Substitutions in a minibinder against a Penicillium translationally-controlled tumor protein homolog

The starting design is a 74-residue minibinder that lays two helices across a mostly helical face of the translationally-controlled tumor protein homolog from Penicillium. All structures here are predicted, and every binding outcome is computed from them rather than measured.

Target sequence: MIVYRDIVSGDDIVNDHFTLEQDGSVLVTCACRELPKTPTNIKDMAEDNGYNDSVTVYDIEETFNLVRHKPEKADFKTRLNSYLKAVARQIAANGASRETLREFQSGQGPAIKKIMDNWDNFDVFMTPSMDVQGMYVLIGYREDGIPYATFWKHGLKKIEG

Starting design: GEEFSAEELAEQIEIIADIIAEMLEEVIEAMREANFDDDDDLFIIRLFIEQFMDWYELLLELMERLREEEEEDQ

The predicted pose of the binder on its target:
Amino acid sequence: MIVYRDIVSGDDIVNDHFTLEQDGSVLVTCACRELPKTPTNIKDMAEDNGYNDSVTVYDIEETFNLVRHKPEKADFKTRLNSYLKAVARQIAANGASRETLREFQSGQGPAIKKIMDNWDNFDVFMTPSMDVQGMYVLIGYREDGIPYATFWKHGLKKIEG
Amino acid sequence: GEEFSAEELAEQIEIIADIIAEMLEEVIEAMREANFDDDDDLFIIRLFIEQFMDWYELLLELMERLREEEEEDQ
């Protein structure tokens, strides 16, 4: 089994049961699926003050214990800036190739613009440790009605085990 | 794991210097194409400027480590 770890938080957030596809040079995505609504699949009914049937739970969210949390757009931008700087530092320190560093740097603008243009349509998740400096995973629906999770490619470390 | 030999440090310095040079062109292009009434365009410009500064600081750190490594060999 291959697991992908966020290099900043150290949390595992996706695995090879999900088909990762490249989306531009700096994002990867995978289809996920809504879990059937049952008492055991409804996240902690006491946690959400009476919205017990309005919260969608995704298979990837349950599998990796992702924590639903959508900050204000301005706060997300600040955290994203910090995250990308941390990733750059780590991949450079680990001897990433010239091609990898160039790929990471040149692809960010279009990716950020795409995310921000579609911000209202994303559900947003923190990694299980709730590290505010870690990766925020975005889940949104494409035109086919299928939810897709989006990850920063260079923030994922492949762990074979 | 970031123990680099002097040769590896010199190689990393060269790579990062190239990234910095390319980034300067990206910052200029972002400024030229930006809609300055769009907060998201302004954010991208700010992010690129801050990343440029961080890369420059990393370059300076690596240059100091290389200088120290060469002094230790004497």

Binder helix 1 runs along target residues R98 to S106, with binder D18 and E22 forming salt bridges to R98 and R102. On helix 2, binder F43, I44 and L47 gather around target I112, and binder W55 lies over target A88, A92 and L101. Acidic side chains along this helix reach toward target K73, K77, K85, R89 and K113.

Each step modifies the current lead, initially the starting design, and is carried forward only if predicted binding improves. Substitutions always refer to binder positions.

Step 1 is D41L, which replaces a helix 2 aspartate that forms a salt bridge with target K113. Built from the current lead, this variant is predicted to be the weaker binder. The leucine finds no lasting partner, and binder W55 loses its hydrogen bond to target Q105. The missing charge pair is the likeliest cause.

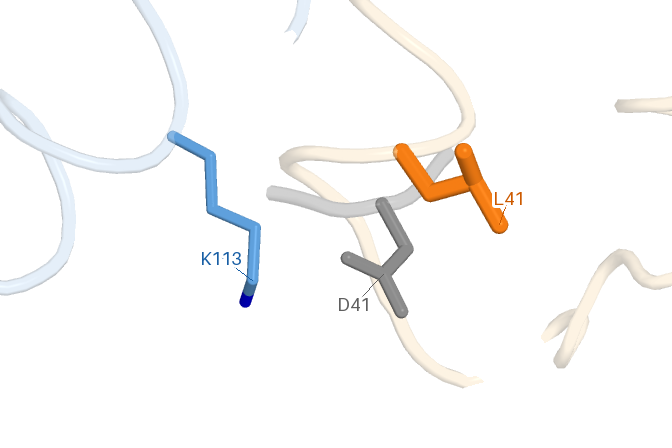
D41L beside target K113, with the old side chain in gray, the new one in orange and the target residue in blue. In every panel, a dashed line is a polar contact in that particular model; some don't hold up in repeat predictions, and the text doesn't count them.

Step 2, Q12L/E26Q, alters helix 1, where Q12 grazes target A92, G95 and A96 and E26 rests against target S106. With both substitutions in place, predicted binding is about the same as for the current lead. L12 only skims A92, and Q26 lightly meets target Q105 and S106. Modest contacts give way to other modest contacts, which may be why little changes.

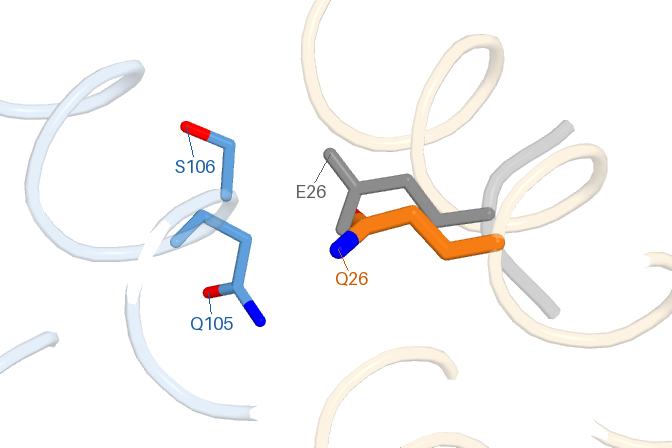
E26Q with target Q105 and S106.

Step 3, L58A, shortens a helix 2 leucine in light contact with target R89 and A92. Swapped into the current lead, it impairs predicted binding. The alanine makes no consistent contact, suggesting that even loose cover from the longer nonpolar side chain is useful here.

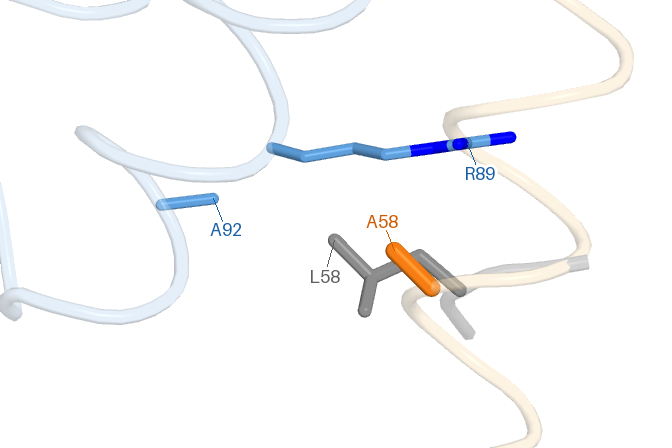
L58A with target R89 and A92.

Step 4 is D18I, at the helix 1 aspartate paired with target R98. Under this substitution, modelled binding is essentially unaffected. The isoleucine lies against R98, so nonpolar contact with the arginine's long side chain may make up for the lost salt bridge.

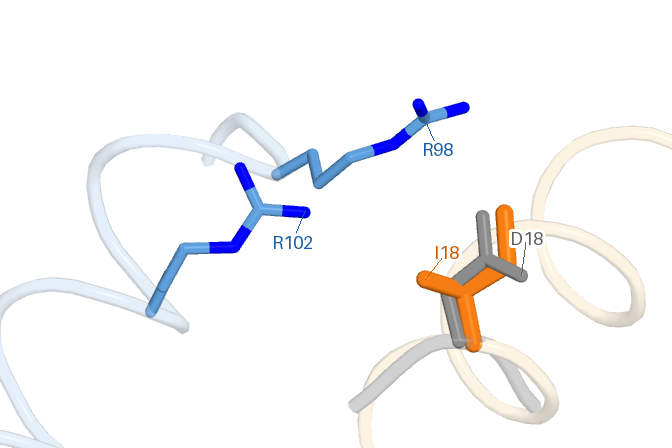
D18I with target R98 and R102.

Step 5, L47K/E50Y, changes the middle of helix 2. L47 sits against target N81 and I112, while E50 hydrogen-bonds to N81 and pairs with target K85. The binder bearing both is predicted to engage the target far less tightly than the current lead does. K47 still reaches I112 and hydrogen-bonds to target Q108, but Y50 merely brushes N81. A charge beside a nonpolar patch and the loss of the glutamate's polar links are both plausible costs, which this step cannot separate.

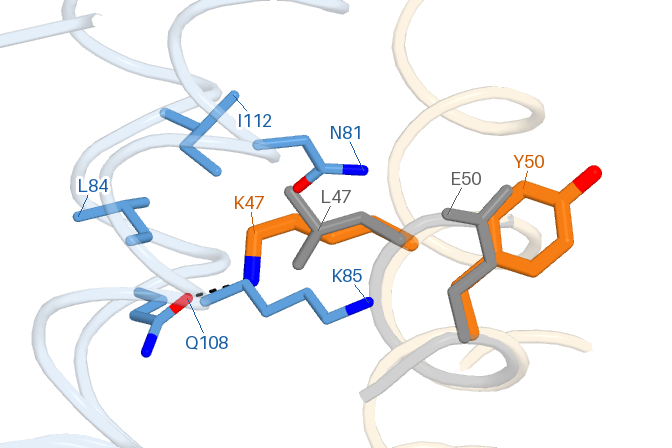
L47K/E50Y with target N81, L84, K85, Q108 and I112.

Step 6, D38S/L47M, combines a change to a loop aspartate that has no regular target partner with another replacement of the leucine lying on target N81 and I112. The resulting binder is predicted to be neither stronger nor weaker than the current lead. S38 stays unengaged, M47 keeps the leucine's partners, and binder F4 comes against target G95. Methionine, nonpolar and similar in size, appears to fill the same role.

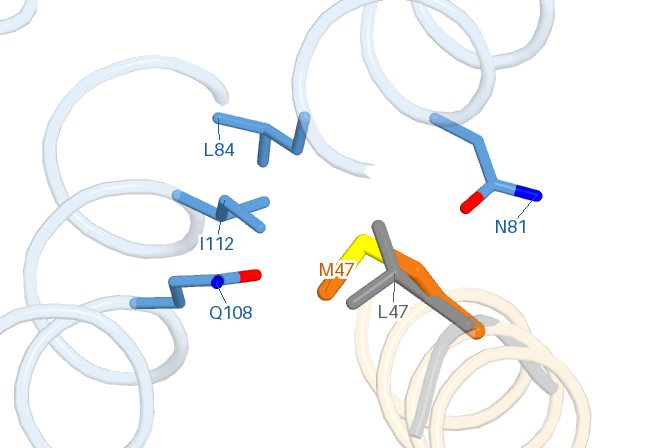
L47M with target N81, L84, Q108 and I112.

Step 7, D38S/L47A, repeats the loop substitution and trims that same leucine to a methyl group. With this pair in place, computed binding is weaker than for the current lead. A47 loses target I112 and scarcely reaches target N81. Since the previous variant also carries D38S, the difference points to position 47, which seems to need enough nonpolar bulk to span the gap.

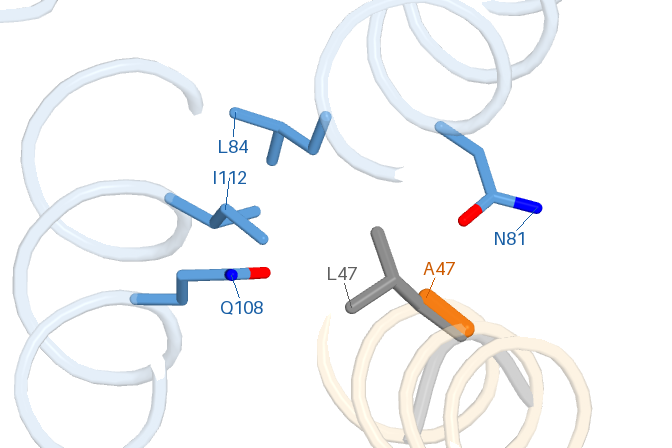
L47A with target N81, L84, Q108 and I112.

Step 8, E26R/E50D, reverses the charge next to target S106 and shortens the acid that engages target N81 and K85. Introduced into the current lead, the pair boosts predicted binding, and both substitutions are carried forward. R26 stays against S106, while D50 keeps the hydrogen bond and salt bridge and also nestles against K85. Binder Q12 gains a hydrogen bond to the backbone of target A92, though binder Q51 and W55 lose theirs to target Q105. A closer fit around the shorter acid may help, but neither substitution can be credited alone.

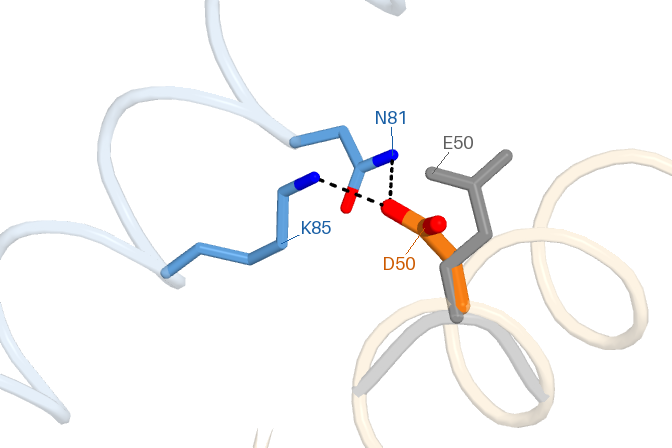
E50D with target N81 and K85.

Step 9 is E61K, at a helix 2 glutamate that forms a salt bridge with target R89. Under this charge reversal, predicted binding is about the same. K61 has no settled contact, binder Q51 regains its hydrogen bond to target Q105, and binder Q12 loses its bond to target A92. The bridge appears dispensable, perhaps because it lies at the edge of the interface, where a lysine can turn toward solvent.

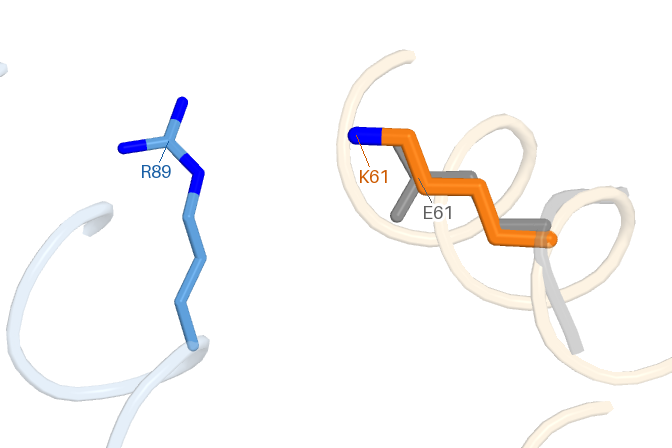
E61K with target R89.

Step 10, D39Y/F43Q, alters the start of helix 2, where D39 just reaches target K77 and F43 lies against target K77, N81 and I112. This binder is expected to hold the target far less tightly than the current lead does. Neither new residue keeps a stable contact, and the binder shifts on the target, losing the salt bridges from its D38 and D40 to target K113 and K73. Removing the well-seated aromatic ring is the more likely cause, although D39Y may contribute.

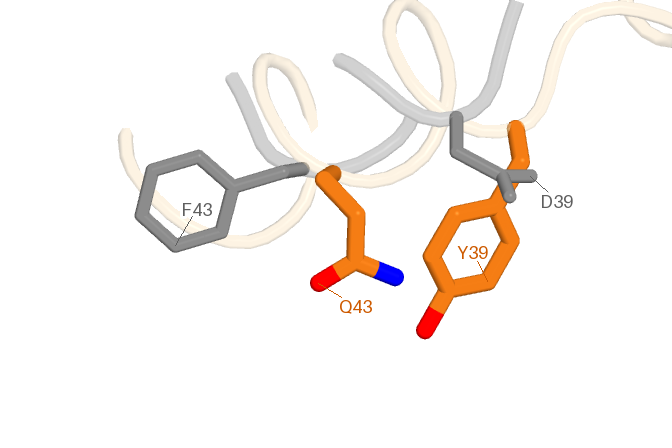
D39Y/F43Q, with the old binder laid onto the new pose.

Step 11, D41N, puts a neutral amide in place of the aspartate paired with target K113. Made from the current lead, it is predicted to be the weaker binder. N41 still hydrogen-bonds to K113 but cannot form a salt bridge. Together with D41L, this suggests that the negative charge itself matters, since similar shape and polarity do not replace it.

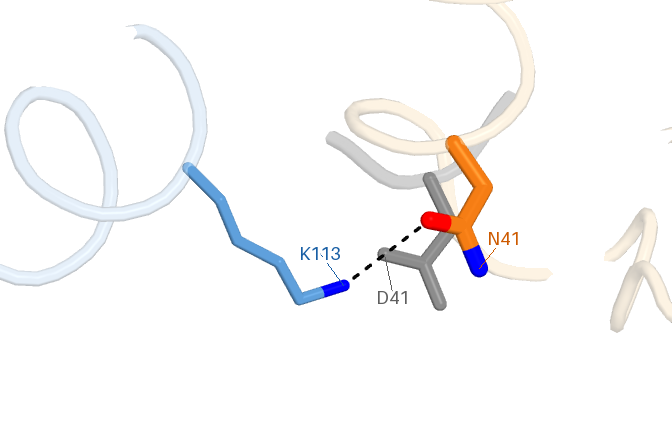
D41N with target K113.

Step 12 is E22Q/D40R. E22 forms a salt bridge with target R102, while D40 pairs with target K73 and K77, touches M116 and sits near the like charge of D117. With both replaced, modelled binding is much weaker than for the current lead. Q22 hydrogen-bonds to R102, and R40 keeps M116 and pairs with D117, but the original bridges are gone, as is that from binder D38 to target K113. This largely basic surface seems to favor acids, though the cost cannot be assigned to either position.

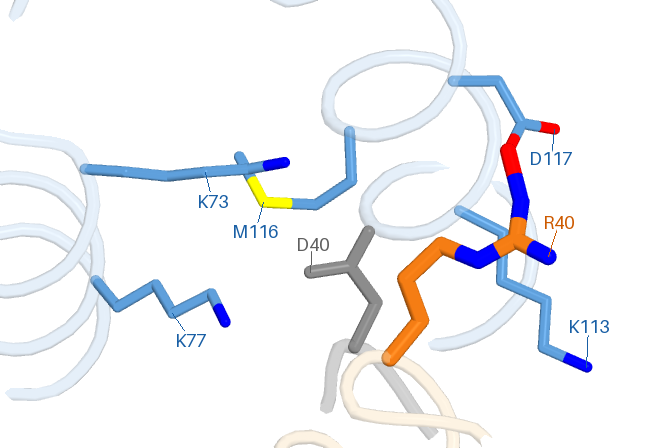
D40R with target K73, K77, K113, M116 and D117.

Step 13, R26L/I44Y, replaces the arginine against target S106 and the helix 2 isoleucine against target I112 and K113. Swapped into the current lead, the pair severely impairs predicted binding. L26 loses touch with the target, while Y44 keeps the isoleucine's partners. Binder D38 and D40 lose their bridges to target K113 and K73, so the larger ring may disturb its neighbors, but the loss at position 26 could also matter.

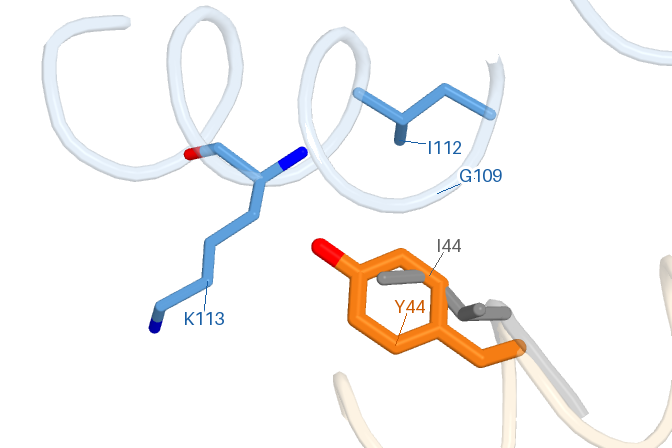
I44Y with target G109, I112 and K113.

Step 14, W55L, replaces the helix 2 tryptophan that covers target A88, A92, L101 and Q105. Under this substitution, predicted binding is better, and the variant becomes the current lead. L55 makes only glancing contact with target A88, R89, A92 and Q105. Binder F4 settles against target N94 and G95, and binder Q12 against G95, while binder D40 and D50 lose their bridges to target K73 and K85. The leucine's own contacts do not explain the gain; removing the bulky ring may let the binder sit closer to the target loop around G95.

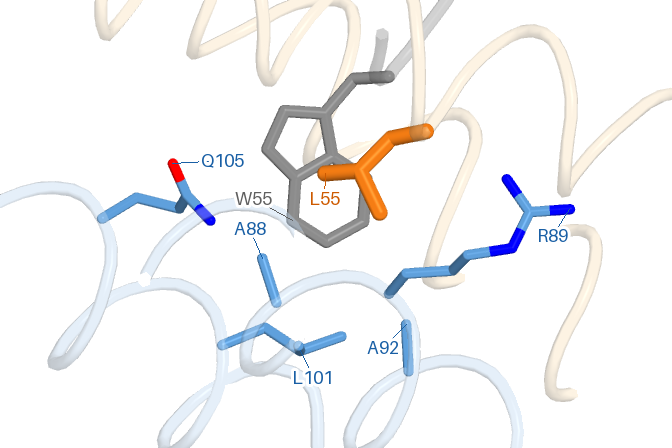
W55L with target A88, R89, A92, L101 and Q105.

Step 15 is F4L/F43Y. F4, in the binder's N-terminal loop, rests on target A93, N94 and G95, and F43 on target K77, N81 and I112. The binder bearing both substitutions is predicted to engage the target about as tightly as the current lead does. L4 retains only G95, while Y43 keeps the ring's contacts and adds hydrogen bonds to the target backbone at K77 and N81. The substitutions could each be neutral or could offset one another.

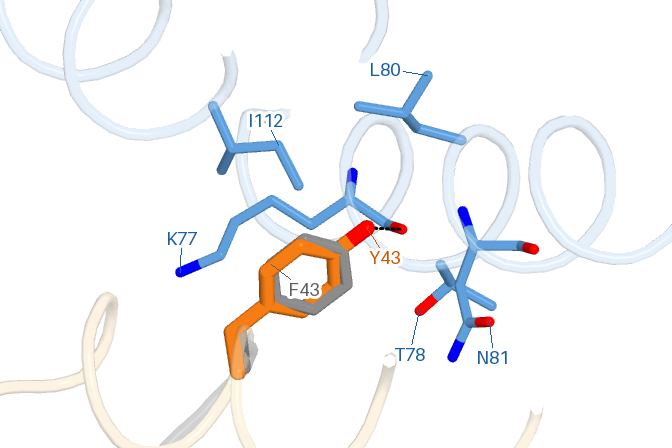
F43Y in the F4L/F43Y variant, with target K77, T78, L80, N81 and I112.

Step 16 makes F43Y alone, at the same ring against target K77, N81 and I112. In the prediction, this variant is neither stronger nor weaker than the current lead. The backbone hydrogen bonds appear again, but binder L47 loses contact with target N81 and Q108, possibly cancelling their benefit. Either aromatic seems to serve, and comparison with step 15 implies that F4L costs little.

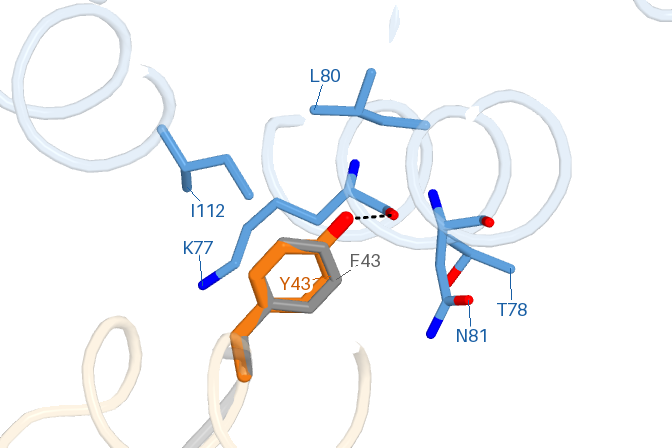
F43Y alone, with target K77, T78, L80, N81 and I112.

Step 17, D50S/L58T, replaces the aspartate hydrogen-bonded to target N81 and the leucine that now sits against target R89, A92 and A93. With these in place, expected binding is far weaker than for the current lead. S50 touches target K85 but lacks the bond to N81, and T58 keeps only A93. Target R89 also loses its backbone hydrogen bond with binder D54 and its salt bridge with binder E61. The shorter residue at 58 recalls L58A, though either substitution may be responsible.

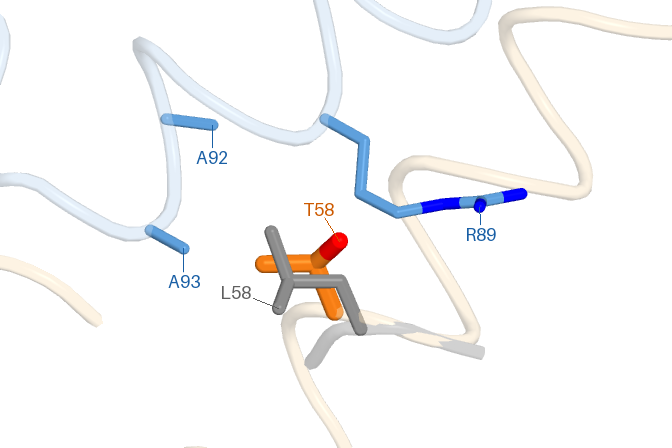
L58T with target R89, A92 and A93.

Step 18 is D41V/D54E. D41 pairs with target K113, while D54 lies against target K85 and holds target R89 through a salt bridge and a backbone hydrogen bond. Placed in the current lead, the pair greatly impairs computed binding. The binder cannot be positioned reliably on the target, so its new contacts are unknown. Losing the charge at 41 is unfavorable in steps 1 and 11 and probably contributes here, leaving the effect of the longer acid at 54 unresolved.

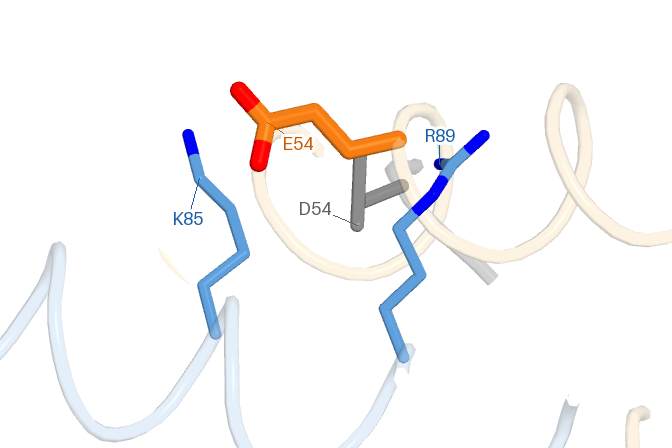
D54E with target K85 and R89, the variant laid onto the earlier design's pose.

Step 19, E2D/D54F, changes an N-terminal glutamate with no persistent target contact and the aspartate that engages target K85 and R89. Under these substitutions, predicted binding is far worse. D2 remains free of the target. F54 lies against K85 and R89 without the aspartate's polar bonds, and binder L47 and L58 lose contact with target Q108 and R89, respectively. A bulky neutral ring between basic side chains is the likelier cause, although it is not tested alone.

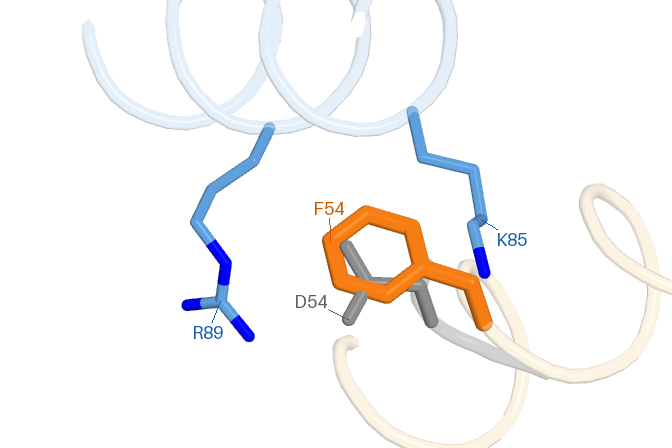
D54F with target K85 and R89.

The best design overall is the one from step 14, carrying E26R/E50D/W55L. It is predicted to bind far better than the starting design, and its interface is modelled with confidence.

Final design: GEEFSAEELAEQIEIIADIIAEMLERVIEAMREANFDDDDDLFIIRLFIDQFMDLYELLLELMERLREEEEEDQ

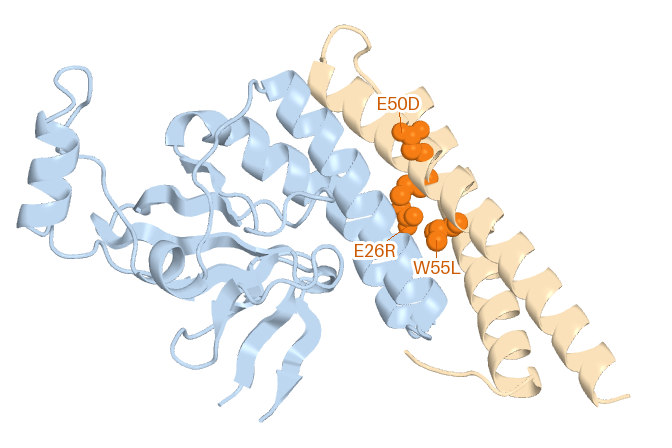
The whole final complex, with the target in pale blue, the binder in pale orange and the side chains that differ from the start as orange spheres.

Against this target, the predictions favor a binder whose second helix presents nonpolar side chains flanked by acids. The clearest preferences are for a negative charge at binder position 41 facing target K113, leucine or methionine at 47 against target N81 and I112, and a residue with leucine's reach at 58 near target R89 and A92. At 55, leucine is favored over tryptophan, and at 43 phenylalanine and tyrosine do about equally well. Paired substitutions suggest, less firmly, arginine at 26, isoleucine at 44, aspartate at 50 toward target N81, and acids at 22, 40 and 54 facing target R102, K77 and R89.

Binder positions 4, 12, 18, 38 and 61 appear more tolerant, so not every salt bridge needs preserving. The predictions argue against neutralizing position 41 or cutting 47 or 58 down to alanine. On the evidence of paired changes, they also disfavor removing the ring at 43, placing a positive charge at 40 or 47, and putting bulky aromatics at 44, 50 or 54.